Scientist: The target is a nucleotidyltransferase from Katanobacteria, possibly just one domain of it.

Target sequence: MAKKKTLDRKIRNQVYKYLAFIKRNGFRIEKAIVFGSFAKGNPKPWSDIDLCLVSPRFKGDNLEQAAQLAFLAHKIGLFIEPHLFHPHDLKEKFDPLADEIKKYGIEIKEENRSGKSSH

Starting minibinder: KRYKIIRSFGKKDKNGKERRFSKRLVGVADNEDDAQELVDKLYRIFARLFADDEDVSFYIEVEEEDE

This is the structural model for those sequences.
Amino acid sequence: MAKKKTLDRKIRNQVYKYLAFIKRNGFRIEKAIVFGSFAKGNPKPWSDIDLCLVSPRFKGDNLEQAAQLAFLAHKIGLFIEPHLFHPHDLKEKFDPLADEIKKYGIEIKEENRSGKSSH
Amino acid sequence: KRYKIIRSFGKKDKNGKERRFSKRLVGVADNEDDAQELVDKLYRIFARLFADDEDVSFYIEVEEEDE
Repeated sequence: MAKKKTLDRKIRNQVYKYLAFIKRNGFRIEKAIVFGSFAKGNPKPWSDIDLCLVSPRFKGDNLEQAAQLAFLAHKIGLFIEPHLFHPHDLKEKFDPLADEIKKYGIEIKEENRSGKSSH
Repeated sequence: KRYKIIRSFGKKDKNGKERRFSKRLVGVADNEDDAQELVDKLYRIFARLFADDEDVSFYIEVEEEDE
């Protein structure tokens, strides 16, 4: 896995669409990181996009929030599997998922600050 | 025994073909009663969200543990 961290533009655009949609639905996300097969560069045709969503509001039991976020992806026809993390969860030393995200994760930055959003 | 709760999403596309499905481990329980309670809770949450889209299901897979 010596490849540079790059993400297919089609996949990146799907993530942007999803992030914009969940924001409209009241989810404030501090950071979004693609991981799993898409970040490693070996996705299968049936692979979901594993997306780490970081927010200080994701603490304790996140079951309902996780369900809502999975529903929003499903509603707009995207195969995105959200994974909810508190900012501190990525620092857990013995969490294999956090380790994968740190090693292979590709952070998605929002591009809505271009300032050209006039109708 | 280990009781795995699996979520399955499926939604037909515009042509009636189901191209969007995924299965995911969403919980684990030590016994059948606790596993069923979690399934019931998940159905209640999803009924509120998916009222007009019913292509979600939850089921239990039993996994033997080494003793």

All structures and binding effects here are computed, not measured.

What's the verdict on F50->Q in the binder?

Colleague: Favourable: predicted binding improves, so we keep it. The starting design has no reliable docked position. Polar Q50, in the binder's helix, makes no lasting contact with the target, so contacts don't explain the gain.

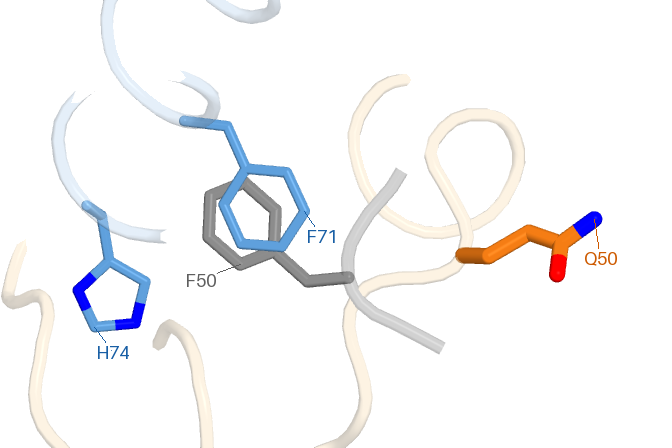
F50->Q near target F71 and H74, with the old side chain gray, the new one orange and target residues blue. Only one of the repeated predictions is pictured each time, with dashes for its possible hydrogen bonds; the discussion ignores those that don't recur across predictions.

Scientist: Would F9->L strengthen the grip?

Colleague: No, the predicted grip weakens, so we drop it. On the binder's first strand, F9 lies against target A70, F71 and H74, whereas the smaller leucine reaches only A70. Binder R20 gains a salt bridge to target D48, but R24 loses one to target D50. Leucine seems to cover this patch less well in this setting.

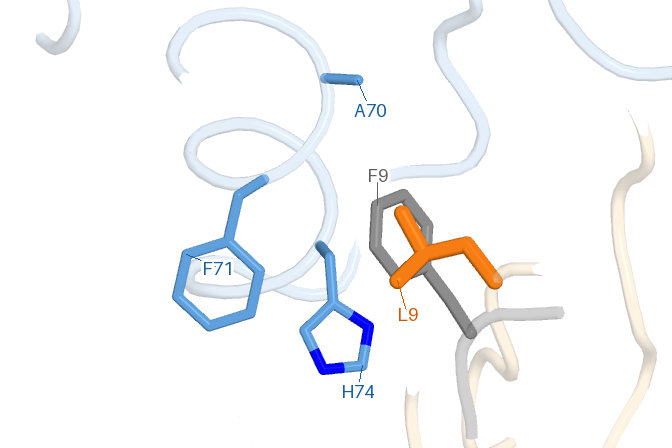
F9->L beside target A70, F71 and H74.

Scientist: Does binding go down with F9->L/R24->H/L38->K?

Colleague: No, it's predicted to go up, and all three carry forward. On the second strand, H24 trades arginine's salt bridges with target D50 and E81 for a hydrogen bond to D48, while still touching E81. L9 rests on target H74, K38 gives up a faint contact with target L63, and binder R20 engages target S47 and D48. Since F9->L alone hurts, its companions presumably compensate, though neither is isolated.

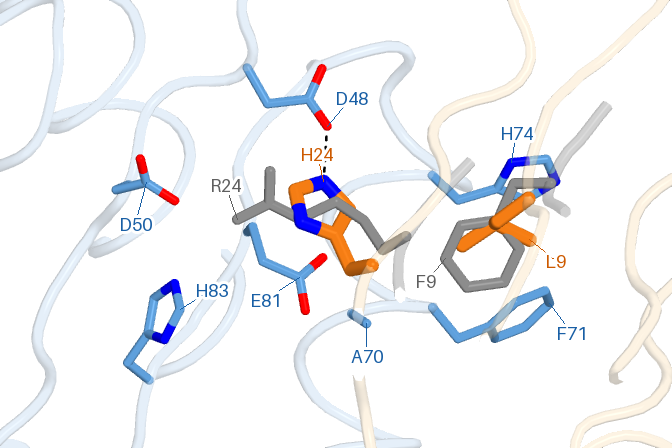
R24->H and F9->L with target D48, D50, A70, F71, H74 and E81.

Scientist: What's the verdict on I45->T/L49->A?

Colleague: Very unfavourable: predicted binding is far weaker, with no dependable placement. In the best design so far, these helix residues meet the target, I45 at L63 and E64, and L49 at Q68 and F71. Smaller replacements probably strip away too much hydrophobic surface.

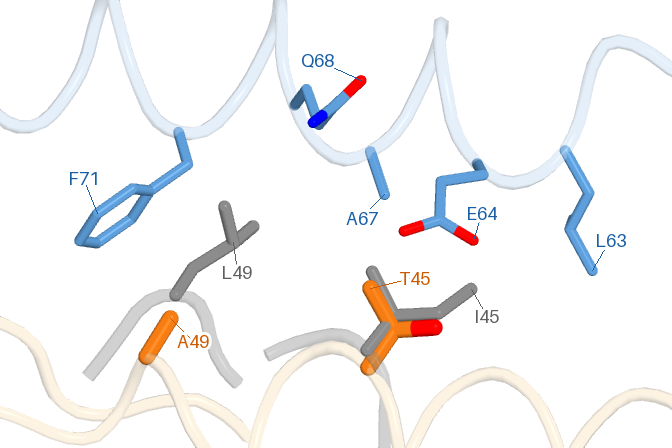
L49->A and I45->T, overlaid on the earlier pose, with target L63, E64, A67, Q68 and F71.

Scientist: Would S22->K tighten the hold?

Colleague: No, the modelled hold is much weaker. S22, on the second strand, hydrogen-bonds to target D48. Lysine only grazes W46 and D48, and binder R20 loses its bonds to the target's W46–D48 loop. Despite its complementary charge, lysine may be too long here.

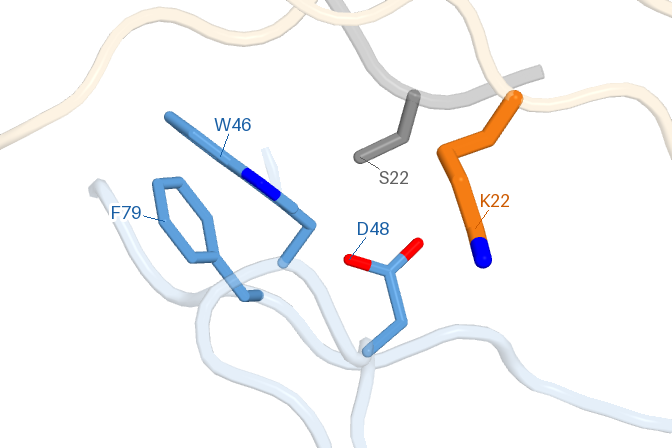
S22->K with target W46, D48 and F79.

Scientist: Does binding fall after R7->H/L9->I/R20->W?

Colleague: Yes, sharply in the prediction, and the docking becomes uncertain. R7, on the first strand, forms a salt bridge with target E81. R20, in a loop, pairs with target D48, hydrogen-bonds to the backbone of W46 and S47, and lies against W46 and F79. Losing these arginines is a plausible cause, though branched I9 could also disturb the contact with target H74.

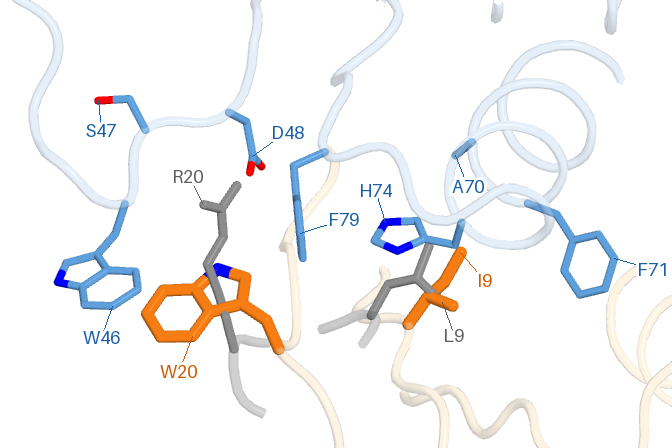
R20->W and L9->I with target W46, S47, D48, A70, F71, H74 and F79.

Scientist: And the verdict on V39->A/E64->P?

Colleague: Favourable: computed binding improves, making this the best design so far. Neither binder position, in the helix and third strand respectively, holds the target before or after, so the effect looks indirect. Binder L9 now also reaches target A70 and F71, and K11 hydrogen-bonds to the backbone of target K75, although some other contacts with F71 and H74 fade.

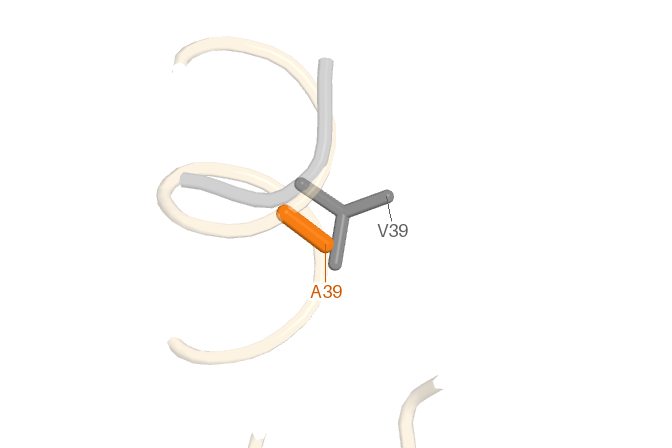
V39->A, with no target residue close enough to draw.

Scientist: Would G27->L/A47->E/A51->G strengthen binding?

Colleague: No, predicted binding weakens greatly. None of these positions keeps a contact with the target either way, yet the binder shifts, losing S22's bond to target D48 and R20's contact with target W46. A bulky leucine in the second strand or a flexible glycine in the helix might unsettle the fold.

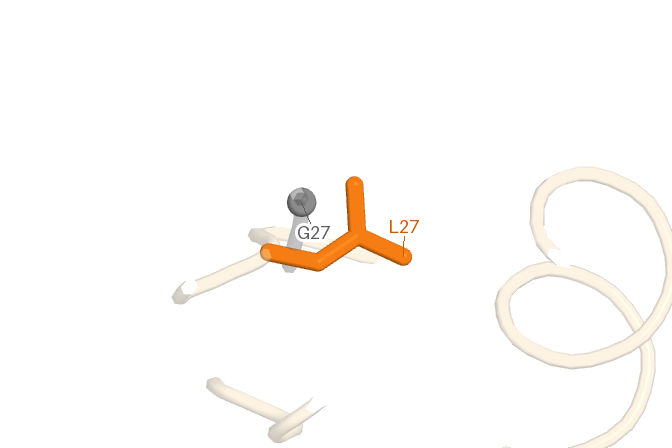
G27->L, with the old binder overlaid on the new pose and no target residue close enough to draw.

Scientist: Does S22->G lower binding?

Colleague: Yes, it's predicted to go down. Serine now hydrogen-bonds to both target D48 and H74, and glycine has no side chain to do that. Together with the lysine result, this suggests the position needs a small side chain that can hydrogen-bond.

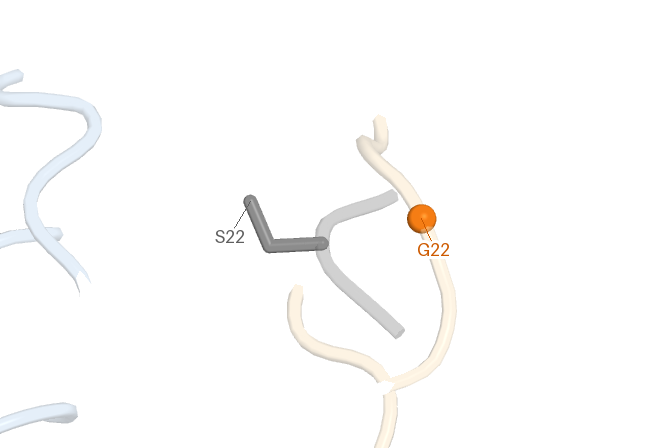
S22->G, with the old binder overlaid on the new pose and no target residue close enough to draw.

Scientist: What's the verdict on K17->I/D53->S/D55->E?

Colleague: Strongly unfavourable, with much weaker predicted binding. All three sit in binder loops, and only position 53 consistently touches the target. Aspartate meets F71 and K75, while serine keeps just F71. Binder L9 also loses target F71, and K11 loses its side contact with K75. An acid may suit that nearby target lysine, but these changes hardly explain so large a drop.

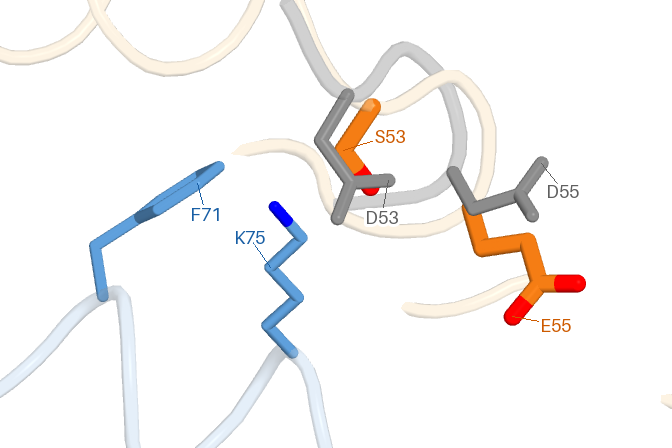
D53->S and D55->E with target F71 and K75.

Scientist: Would H24->N/V56->T improve the grip?

Colleague: No, the expected grip is weaker. N24 keeps the hydrogen bond to target D48 and adds one to E81, but no longer nestles against D48. On the third strand, V56 touches target F71, H74 and K75, whereas the more polar threonine retains only F71. Binder S22 also loses its bond to H74. The added bond apparently can't offset these losses.

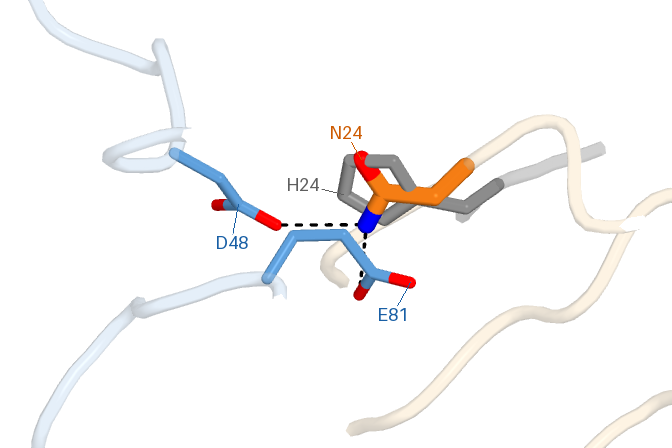
H24->N with target D48 and E81.

Scientist: Does binding drop with L9->M/H24->N/K41->E?

Colleague: Yes, the prediction is lower. In the helix, K41 forms a salt bridge with target D61, and glutamate puts like charges together instead, which is probably costly. M9 loses target A70 but gains a backbone hydrogen bond with H74. N24 again bonds to target D48 and E81, while S22 lets go of D48. Both N24 variants fare worse, but neither isolates it.

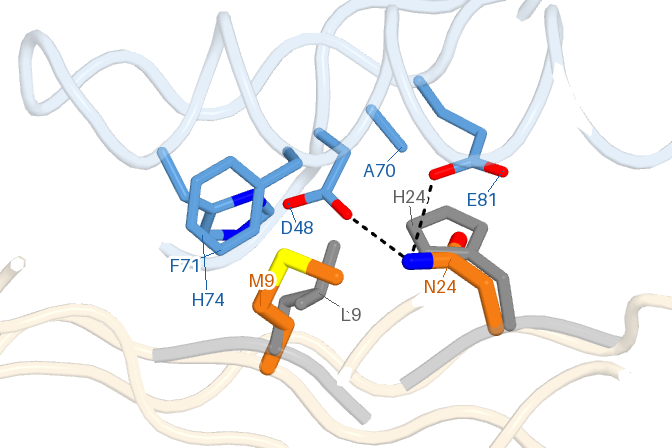
L9->M and H24->N with target D48, A70, F71, H74 and E81.

Scientist: What's the verdict on Q50->S/E63->L?

Colleague: Very unfavourable: modelled binding is far weaker, and the binder finds no convincing position. Q50 only brushes target F71, and E63, on the third strand, has no stable contact, so the contacts leave this unexplained.

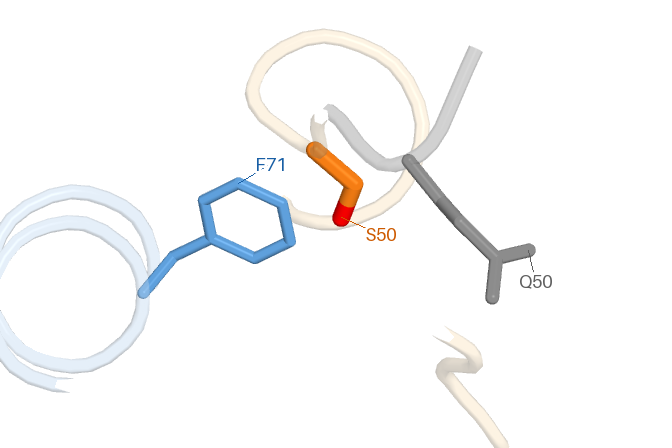
Q50->S, overlaid on the earlier pose, near target F71.

Scientist: Would R7->K/L42->F/R48->M strengthen the hold?

Colleague: No, the predicted hold is much weaker, with no trustworthy docking. R7 pairs with target E81, while in the helix L42 touches target L63 and R48 pairs with target E64. Methionine removes a charge, phenylalanine may crowd L63, and lysine has a shorter reach than arginine. Any of these could contribute.

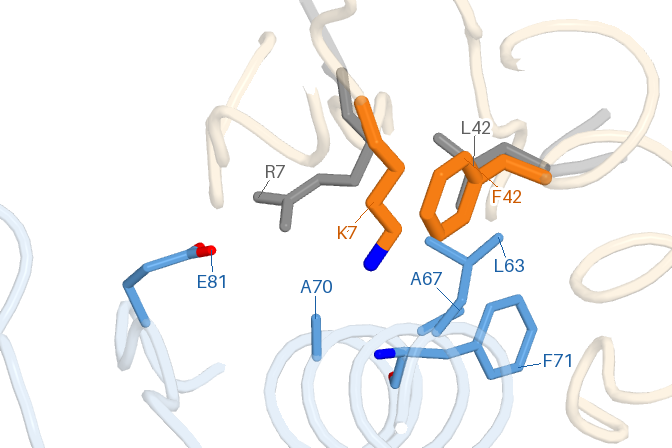
L42->F and R7->K, overlaid on the earlier pose, with target L63, A67, A70, F71 and E81.

Scientist: Does binding go down after Y3->W/F21->I/E67->Q?

Colleague: No, it's predicted to rise, so these are kept. Position 3 is on the first strand, and 21 and 67 are in loops. None engages the target consistently before or after, so the contacts offer no reason.

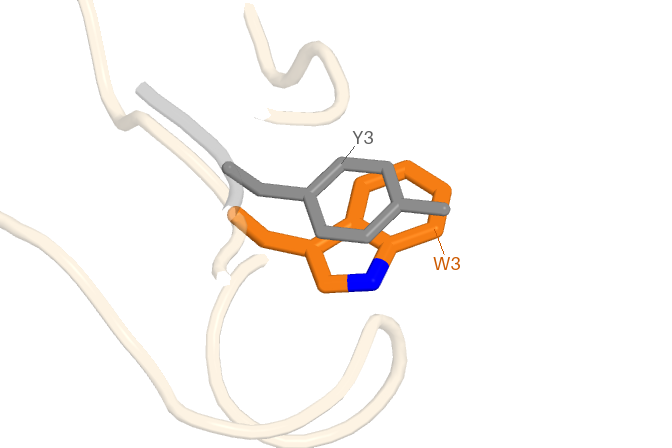
Y3->W, with no target residue close enough to draw.

Scientist: What's the verdict on R7->Q/R20->I/L49->K?

Colleague: Strongly unfavourable: predicted binding falls steeply, and the placement becomes unreliable. The mutations remove the arginines that pair with target E81 and D48, and put a charge where L49 meets target Q68 and F71. Each seems a poor match, though their effects can't be separated.

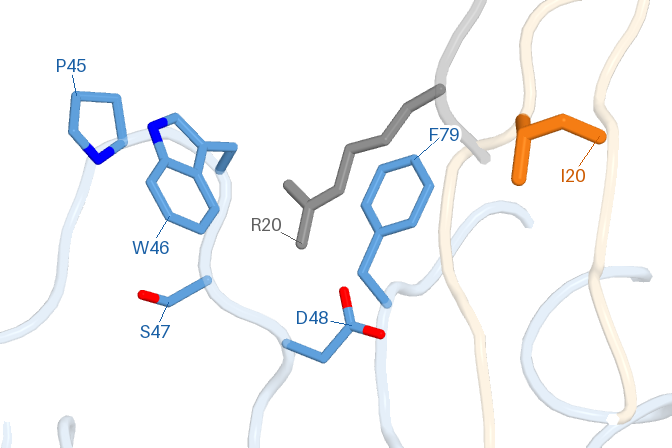
R20->I, overlaid on the earlier pose, with target P45, W46, S47, D48 and F79.

Scientist: Which design is best overall?

Colleague: The one carrying F50->Q, F9->L/R24->H/L38->K, V39->A/E64->P and Y3->W/F21->I/E67->Q. Its predicted binding is far better than the start's, with a confidently modelled interface.

Final sequence: KRWKIIRSLGKKDKNGKERRISKHLVGVADNEDDAQEKADKLYRIFARLQADDEDVSFYIEVEPEDQ

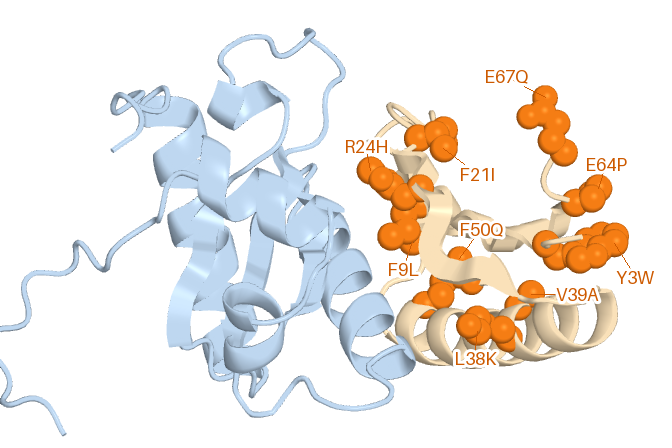
The final complex, with the target pale blue, the binder pale orange and side chains that differ from the start as orange spheres.

Scientist: So what does this target want from a binder?

Colleague: The predictions favour hydrophobic cover for the target's helical face from L63 to H74, supplied by binder L9, L42, I45, F46, L49 and V56. Around it they favour positive side chains facing the target's acids: binder R7 with E81, R20 with D48, K41 with D61 and R48 with E64. R20 also holds the target's W46–S47 backbone. Small, polar S22 bonds to target D48 and H74, H24 also bonds to D48, and binder K11 and D53 meet target K75.

They disfavour lengthening or removing the side chain at 22. On evidence from combined mutations, also avoid replacing the interface arginines, reversing the charge at 41, or making 45, 49 and 56 smaller or more polar. Positions away from the interface matter too, since changes there move predicted binding in both directions.